# Fitting a nanobody to a bacterial PE family protein

An exposed strand edge beside a helical surface poses a mixed chemical problem. Its backbone offers hydrogen bonds with strict geometry, while the neighboring side chains present hydrophobic, polar and charged groups. The target here, a bacterial PE family protein, has such a site, and the binder is a nanobody. All structures and binding effects described come from computation rather than measurement.

Target sequence: MFKIEGLEELQQELEEASNAMKGLDGTLGTVSFNPSDPASIEAAIAEFNRLIDERLGMYARNTLVAPLVDQMKEQYRAAILEQAAGARLKGDNG

Starting nanobody: EVQLVESGGGLVQAGGSLRLSCVASGITVEDNDMAWYRQPPGNERDWVATIESNAVFYADSVKGRFTVSRDNAKNTLYLQMNSLEPEDTATYYCWDENNRIWGQGTLVTVSS

In silico complex, binder last:
Amino acid sequence: MFKIEGLEELQQELEEASNAMKGLDGTLGTVSFNPSDPASIEAAIAEFNRLIDERLGMYARNTLVAPLVDQMKEQYRAAILEQAAGARLKGDNG
Amino acid sequence: EVQLVESGGGLVQAGGSLRLSCVASGITVEDNDMAWYRQPPGNERDWVATIESNAVFYADSVKGRFTVSRDNAKNTLYLQMNSLEPEDTATYYCWDENNRIWGQGTLVTVSS
Repeated sequence: MFKIEGLEELQQELEEASNAMKGLDGTLGTVSFNPSDPASIEAAIAEFNRLIDERLGMYARNTLVAPLVDQMKEQYRAAILEQAAGARLKGDNG
Repeated sequence: EVQLVESGGGLVQAGGSLRLSCVASGITVEDNDMAWYRQPPGNERDWVATIESNAVFYADSVKGRFTVSRDNAKNTLYLQMNSLEPEDTATYYCWDENNRIWGQGTLVTVSS
């Protein structure tokens, strides 16, 4: 019988990552903010980081999920900042 | 060609509820960042809410009263508005963030 070392660990990591992705079933959560209030925006970013950790923190040692968590936090930080900027522009120029 | 068509506006008493619809064509609402804006009479357009793949963002002024949702089978974006106040009187617009397309709007009037 042929054995491939490390294959079982890789399969387990892939199964965990697959389960993590299935758990991302639509919305991670909701936040609210005032687009003209920087403190409100920063609080919304912090809250969304917490929601990501709440959903995916159990996979923090998984080598496939950990970089995804970092990417998601950066993506949604940028999204919140962009939404705040867009909301100010469409309200002021719109 | 992308088109967004809002409906469901009307006259409602303060404290009442109303659900707005935005039917999309030329895009899939599931695959796009979609938003609701409103323009009160004589005022600038205000952001209400945005729905993305994994998040919904609300303006503080509507938190807890308004809910955005999608029906992917009908390719429709919804805005459920509860506990309506006269200050919510506005023309409500659907916005596709990715294509930068507005709908034509639907008027909501909330009377005292």

Numbering is sequential along each chain, not an antibody scheme. Target residues are labeled as such, and all others are the binder's.

At the start, CDR2 residues 54 to 58 pair backbone to backbone with target residues 28 to 33. Phe57 lies between that strand and a target helix, while framework and CDR3 residues approach the target's tail around Lys90. Each mutant is built on the running best and compared with it.

## CDR2 and the strand edge

Ser53→Val is predicted to bind more tightly than the starting design. Serine and valine both only graze target Gly26, so the contacts do not explain the gain. Val53 is carried forward in the running best.

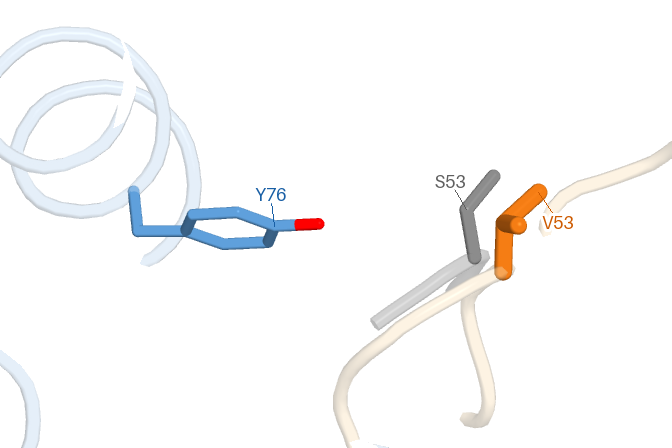
Ser53→Val near target Tyr76, with the old side chain gray, the new one orange and target residues blue. In every panel, a dashed line is a polar contact in that particular model; the text goes by what most predictions agree on, which may be fewer bonds.

Asn54→Thr with Ala55→Ile is computed to be unfavorable. Threonine keeps the hydrogen bonds to target Leu28 and Tyr76, but loses asparagine's bond to the target Gly26 backbone and its packing against target Leu28. Ile55 adds target Val31 to alanine's contacts with target Phe48 and Tyr76, while Phe57 loses target Ala79. Either substitution could be responsible.

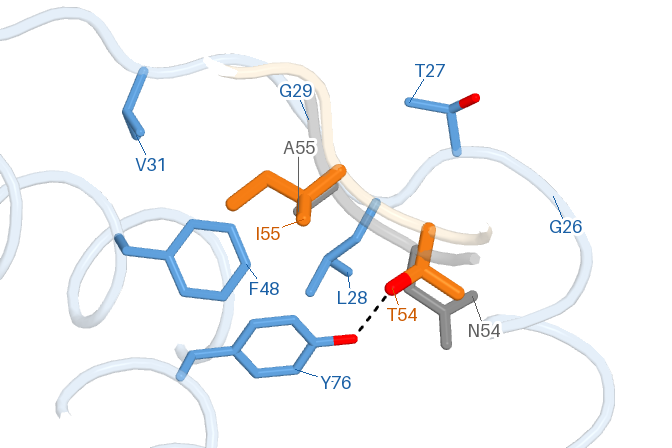
Asn54→Thr and Ala55→Ile with target Gly26, Leu28, Val31, Phe48 and Tyr76.

With Asn54→Asp, Val56→Thr and Arg100→Ile, predicted binding is greatly reduced. No reliable bound arrangement emerges, so the new contacts are unknown. Aspartate lacks asparagine's side-chain hydrogen-bond donor, and isoleucine cannot form the salt bridge that Arg100 makes with target Asp92 in the running best. Both are possible costs.

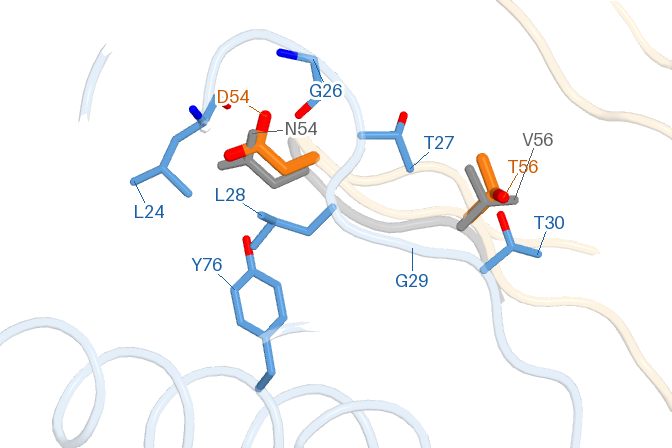
Asn54→Asp and Val56→Thr laid onto the earlier pose, beside target Gly26, Leu28, Thr30 and Tyr76.

The mutant combining Asn54→Val, Phe57→Leu and Tyr58→His is predicted to bind much more weakly. Phe57 touches target Val31, Phe33, Ala79, Ile80 and Gln83, whereas leucine reaches only target Ile80 and Gln83. Val54 loses the bond to target Gly26, although His58 preserves the strand pairing. The lost bridge from strand to helix is a plausible cause, but it is not isolated here.

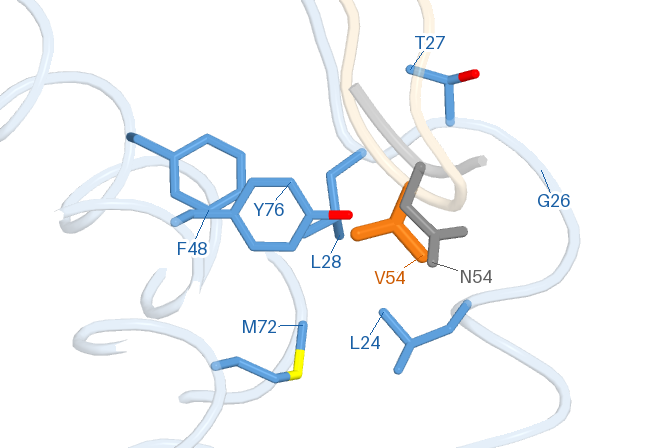
Asn54→Val among target Leu24, Gly26, Leu28 and Tyr76.

## The rim of the interface

Ala59→Leu with Arg100→His leaves predicted binding about unchanged, and neither is kept. Alanine brushes target Phe33, and the larger leucine still only skims target residues 32 to 35. His100 gives up the salt bridge to target Asp92, which suggests that this bridge matters little, unless the substitutions offset each other.

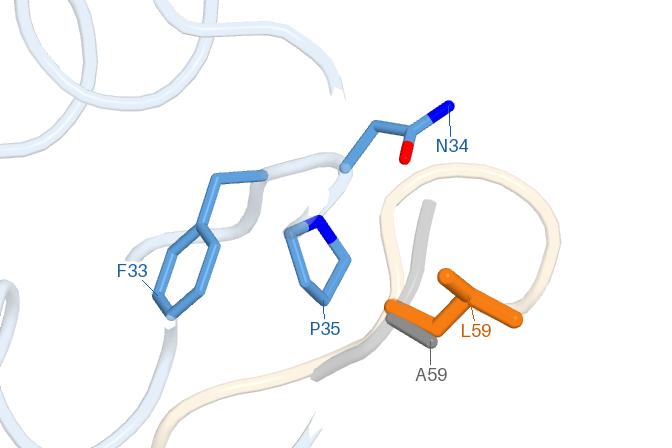
Ala59→Leu beside target Phe33, Asn34 and Pro35.

Predicted binding is reduced by Val53→Asp with Arg100→Lys. Lysine retains the positive charge but loses the bridge to target Asp92, and position 53 exchanges a faint contact with target Gly26 for one with target Thr27. Because the previous mutant tolerates losing the bridge, suspicion falls on Asp53, though the contacts supply no mechanism.

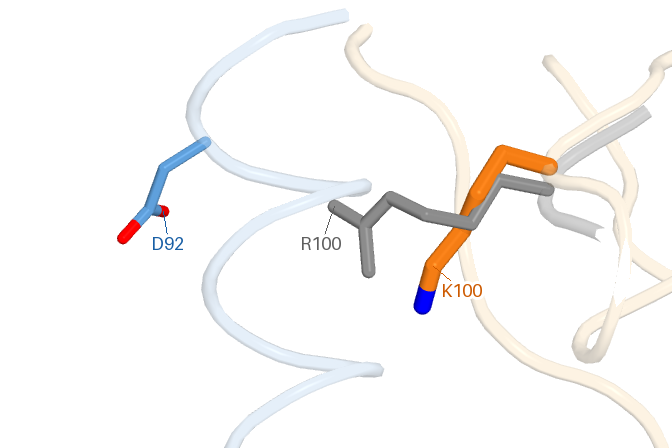
Arg100→Lys near target Asp92.

## Between the strand and the helices

Together, Ala55→Ser, Val56→Met and Arg100→His are computed to be strongly unfavorable. The mutant cannot be placed on the target with confidence. Serine would bring a hydroxyl to where alanine's methyl meets the rings of target Phe48 and Tyr76. Methionine replaces a β-branched residue, a shape that suits strands, over target Thr30. Either might disturb the pairing.

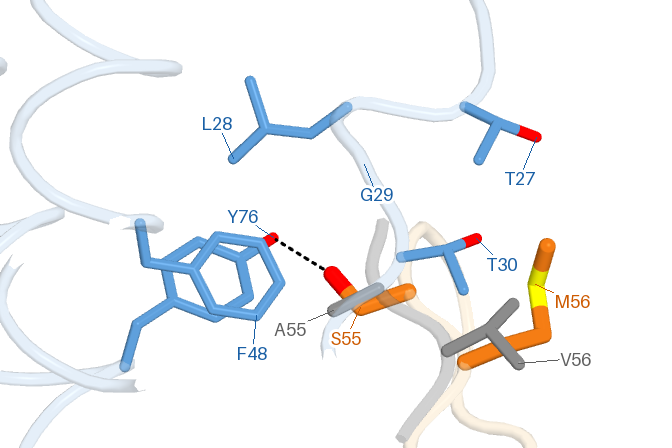
Val56→Met and Ala55→Ser with target Gly29, Thr30, Phe48 and Tyr76.

A mutant carrying Val56→Ser, Phe57→Asp and Ala59→Glu is predicted to bind far more weakly, and it yields no dependable complex. Aspartate would put a charge among target Val31, Phe33 and Ile80, where shedding water is probably costly. Serine at the strand edge and glutamate at the rim may add to the penalty.

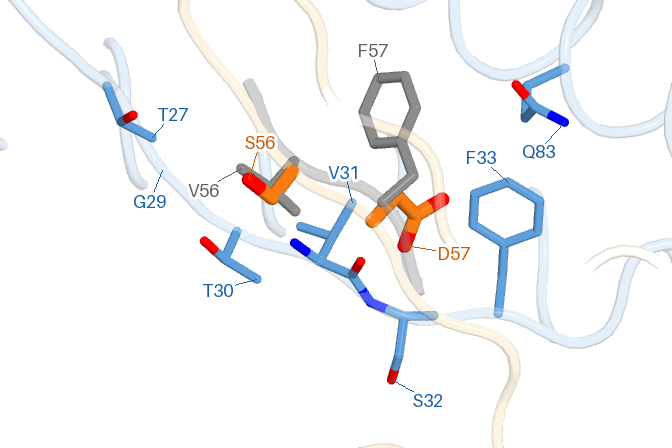
Phe57→Asp and Val56→Ser laid onto the earlier pose, with target Thr30, Val31, Phe33 and Gln83.

Glu52→Gln, Ala55→Gly and Tyr58→Phe sharply reduce predicted binding, leaving the bound position uncertain. In the running best, Glu52 hardly reaches target Ala79, and Tyr58 rests on target Thr30. Glycine removes the methyl facing target Phe48 and Tyr76 and makes the backbone more flexible, a reasonable explanation that this combination cannot confirm.

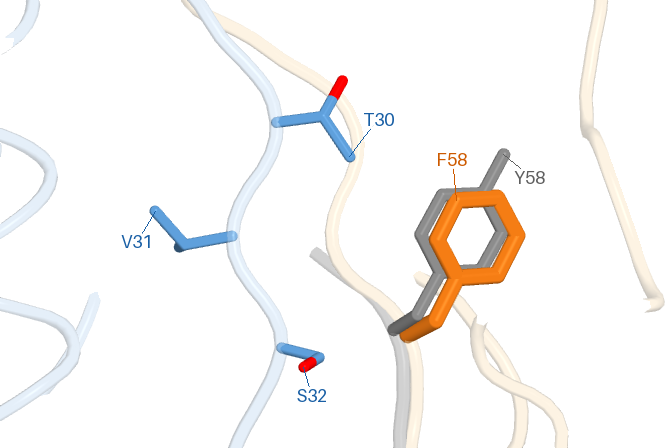
Tyr58→Phe laid onto the earlier pose, beside target Thr30, Val31 and Ser32.

Asn54→Ser with Ala55→Trp is computed to be highly unfavorable. Tryptophan keeps alanine's partners and adds target Leu28, Gly29 and Leu51. However, Ser54 loses the bonds to target Gly26 and Tyr76, and Phe57 loses target Ala79, as it does alongside Ile55. Bulk at 55 may displace its neighbors, so extra contacts need not mean a better fit.

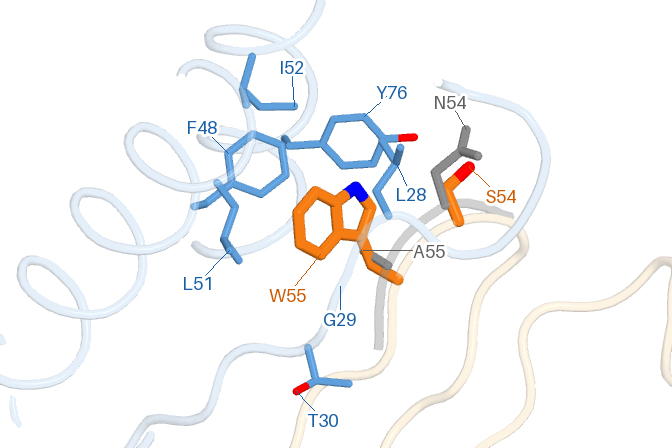
Ala55→Trp and Asn54→Ser with target Leu28, Phe48, Leu51 and Tyr76.

Phe57→Trp alone is predicted to bind much more weakly. The larger ring retains most of phenylalanine's partners, loses target Ala79, and reaches target Phe48 and Tyr76. Being aromatic is evidently insufficient, and the indole may be too large or awkwardly shaped for this pocket.

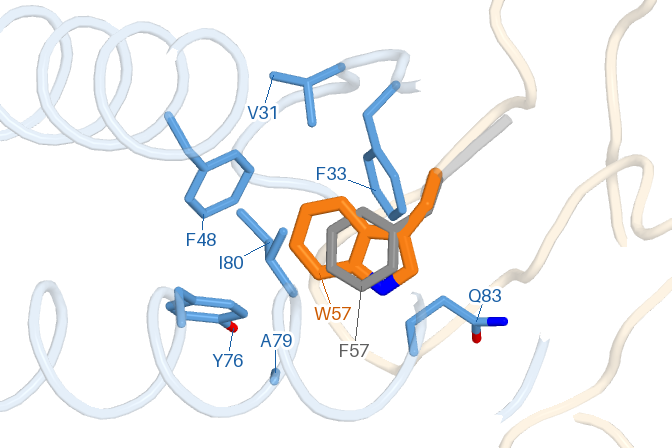
Phe57→Trp among target Val31, Phe33, Phe48, Tyr76, Ala79, Ile80 and Gln83.

## Along the paired strand and its flanks

Predicted binding falls steeply with Val53→Ile, Asn54→Asp and Ala59→Lys. Positions 53 and 59 remain on the fringe of the interface. Asp54 loses the packing against target Leu28 and the bond to target Gly26, as expected if a backbone carbonyl there needs a donor. Asp60 also loses its bond to target Ser32, but that happens in the neutral Leu59 mutant too, making position 54 the likelier cause.

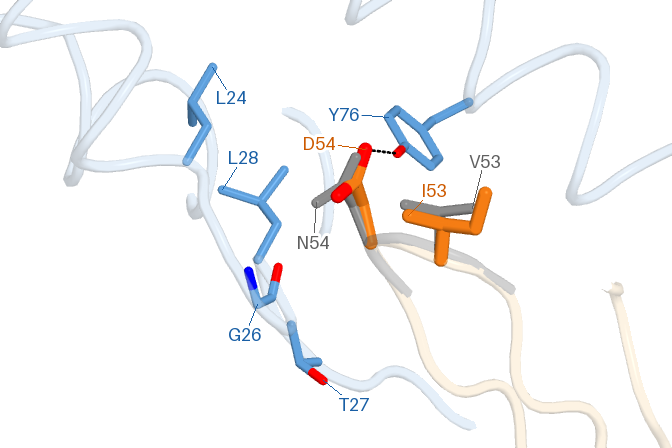
Asn54→Asp and Val53→Ile near target Leu24, Gly26, Leu28 and Tyr76.

Thr50→Asp with Tyr58→Phe is computed to be unfavorable. Asp50 still hydrogen-bonds to target Gln83, and Phe58 keeps the strand pairing. Nearby packing shifts, however: Phe57 loses target Gln83, Trp47 loses target Ala87, and Tyr37 loses target Lys90. A charge against the helix may unsettle this face, although the missing tyrosine hydroxyl could also matter.

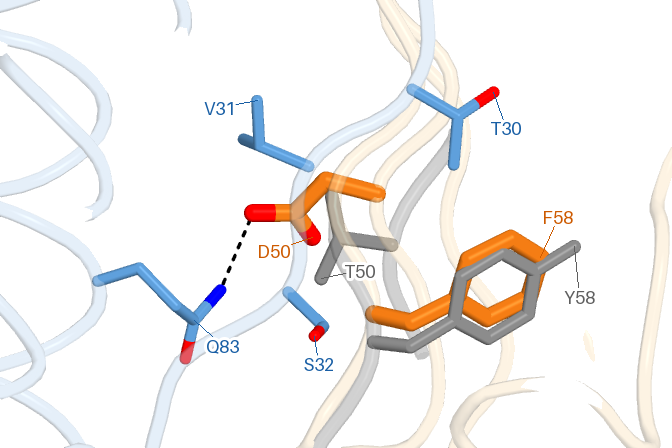
Tyr58→Phe and Thr50→Asp with target Thr30, Val31, Ser32 and Gln83.

Asn54→Leu alone is predicted to bind more weakly. Leucine keeps the backbone pairing with target Leu28 and lies against target Leu28 and Tyr76, but its side chain cannot bond to target Gly26. This suggests that hydrophobic packing does not make up for a polar link to the target backbone.

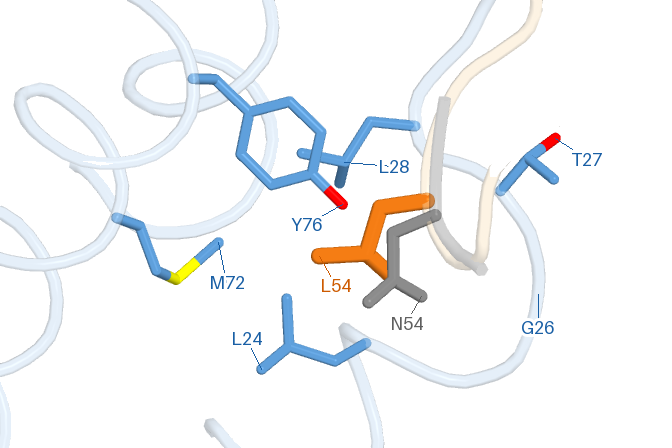
Asn54→Leu among target Leu24, Gly26, Leu28, Met72 and Tyr76.

With Phe57→Val, predicted binding is greatly reduced, and no trustworthy complex is obtained. Valine is hydrophobic and suits a strand, but it is probably too short to span the space from target Val31 and Phe33 to target Ala79 and Ile80.

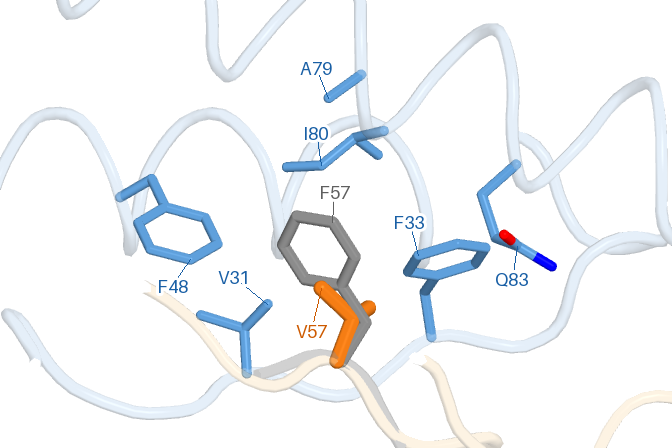
Phe57→Val with target Val31, Phe33, Phe48, Ala79, Ile80 and Gln83.

Asn54→Arg with Val56→Ile is computed to be favorable. Arginine gives up the bonds to target Gly26 and Tyr76, but it lies against target Leu24 and hydrogen-bonds to that residue's backbone, while retaining target Leu28. Its long chain and terminal donors may supply both packing and a polar link. Ile56 preserves valine's pairing with target Gly29 and Val31 and its contact with target Thr30. The credit cannot be divided, and both substitutions enter the running best.

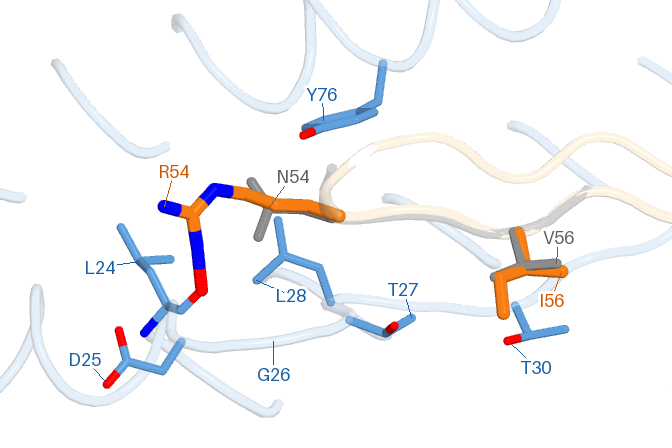
Asn54→Arg and Val56→Ile with target Leu24, Gly26, Leu28, Thr30 and Tyr76.

## The target's tail and the adjoining helix

Predicted binding is improved by Val53→Pro, Trp95→Gln and Arg100→Tyr. In the preceding design, neither Trp95 nor Arg100 holds a stable contact. Now Gln95 hydrogen-bonds to the target Gly91 backbone, and Tyr100 rests against target Asn93. Framework residues Tyr37 and Arg45 gain bonds to the backbone of target Gly91 and Lys90, respectively.

Pro53, like valine, only grazes target Gly26. A better-held tail may explain the gain, though proline could also help by stiffening CDR2. All three substitutions are carried forward.

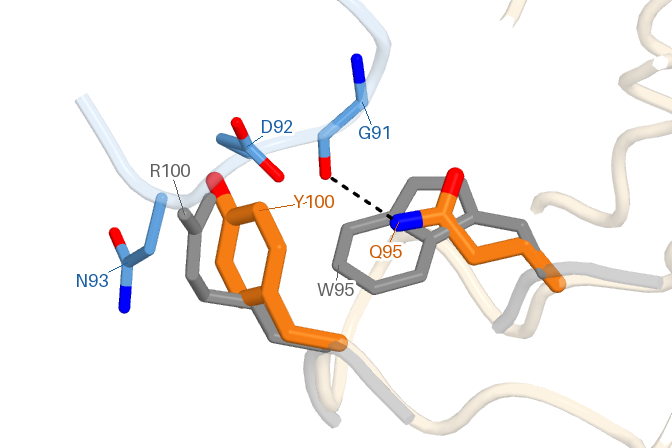
Arg100→Tyr and Trp95→Gln beside target Gly91, Asp92 and Asn93.

Glu52→Lys leaves predicted binding essentially unchanged and is not kept. Glutamate skims target Tyr76 and Ala79, while lysine skims target Ala79 and Gln83. Tyr37 loses its bond to target Gly91 at no clear cost. Tolerance of a charge reversal suggests that position 52 has no important electrostatic partner.

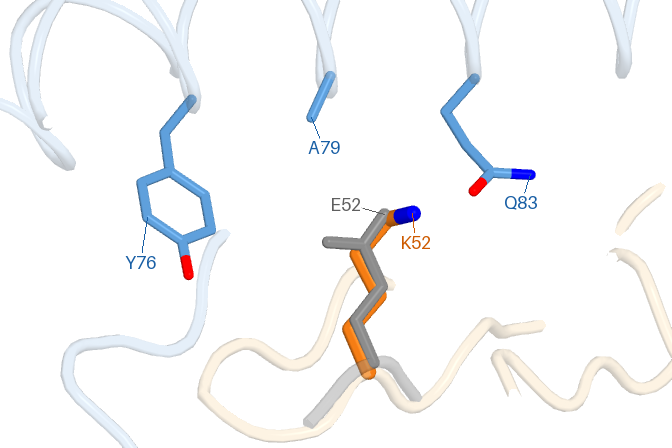
Glu52→Lys near target Tyr76, Ala79 and Gln83.

Phe57→Leu alone is predicted to bind far more weakly. Leucine keeps target Phe33 and Gln83 but loses target Val31, Phe48, Ala79 and Ile80. The bonds from Tyr37, Arg45 and Gln95 to the target's tail backbone also disappear, suggesting that an underfilled pocket affects distant parts of the interface.

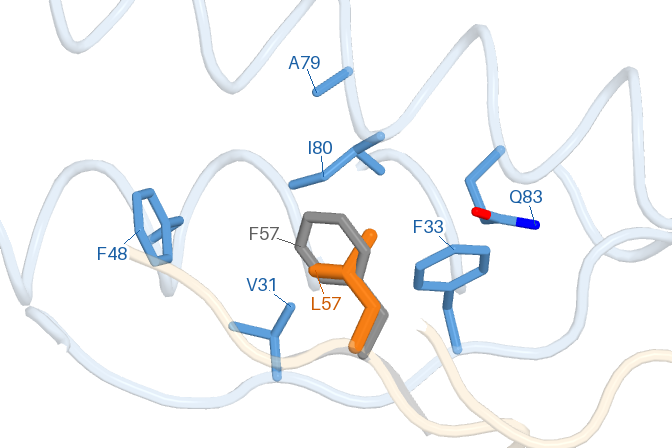
Phe57→Leu among target Val31, Phe33, Phe48, Ala79, Ile80 and Gln83.

## The whole interface

The best design overall carries Ser53→Pro (by way of valine), Asn54→Arg, Val56→Ile, Trp95→Gln and Arg100→Tyr. It is predicted to bind much more tightly than the start, and its interface is modelled with confidence.

Final nanobody: EVQLVESGGGLVQAGGSLRLSCVASGITVEDNDMAWYRQPPGNERDWVATIEPRAIFYADSVKGRFTVSRDNAKNTLYLQMNSLEPEDTATYYCQDENNYIWGQGTLVTVSS

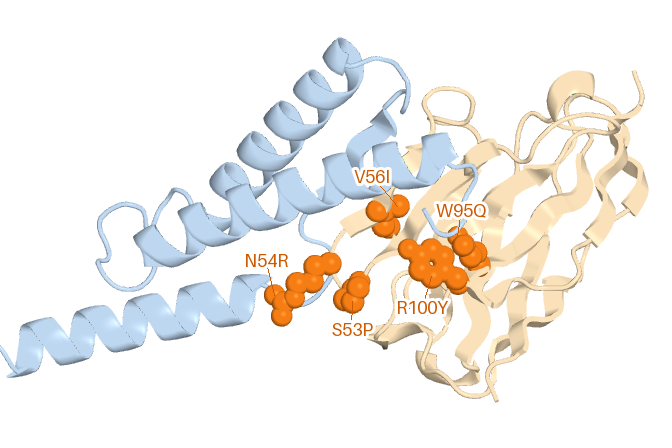
The final complex, with the target pale blue, the binder pale orange and side chains that differ from the start as orange spheres.

The predictions favor a CDR2 that pairs with the target strand and places phenylalanine at 57, between strand and helix. This is the clearest preference, since tryptophan, leucine and valine each carry a large computed penalty on their own. At 54, they favor a donor that reaches the target backbone around Leu24 to Gly26, as arginine and asparagine do. Alanine at 55 and a β-branched hydrophobic residue at 56 appear best suited, although neither position is tested alone.

Around this core, the favored design keeps Trp47 and Thr50 against the target helix, and Tyr58 and Asp60 along the target strand. Gln95 and Tyr100 engage the tail and are favored as a group with Pro53. Positions 52 and 59 seem to have some freedom. The predictions argue against resizing Phe57 and, less directly, against changing Ala55 or placing aspartate at 50, 53, 54 or 57.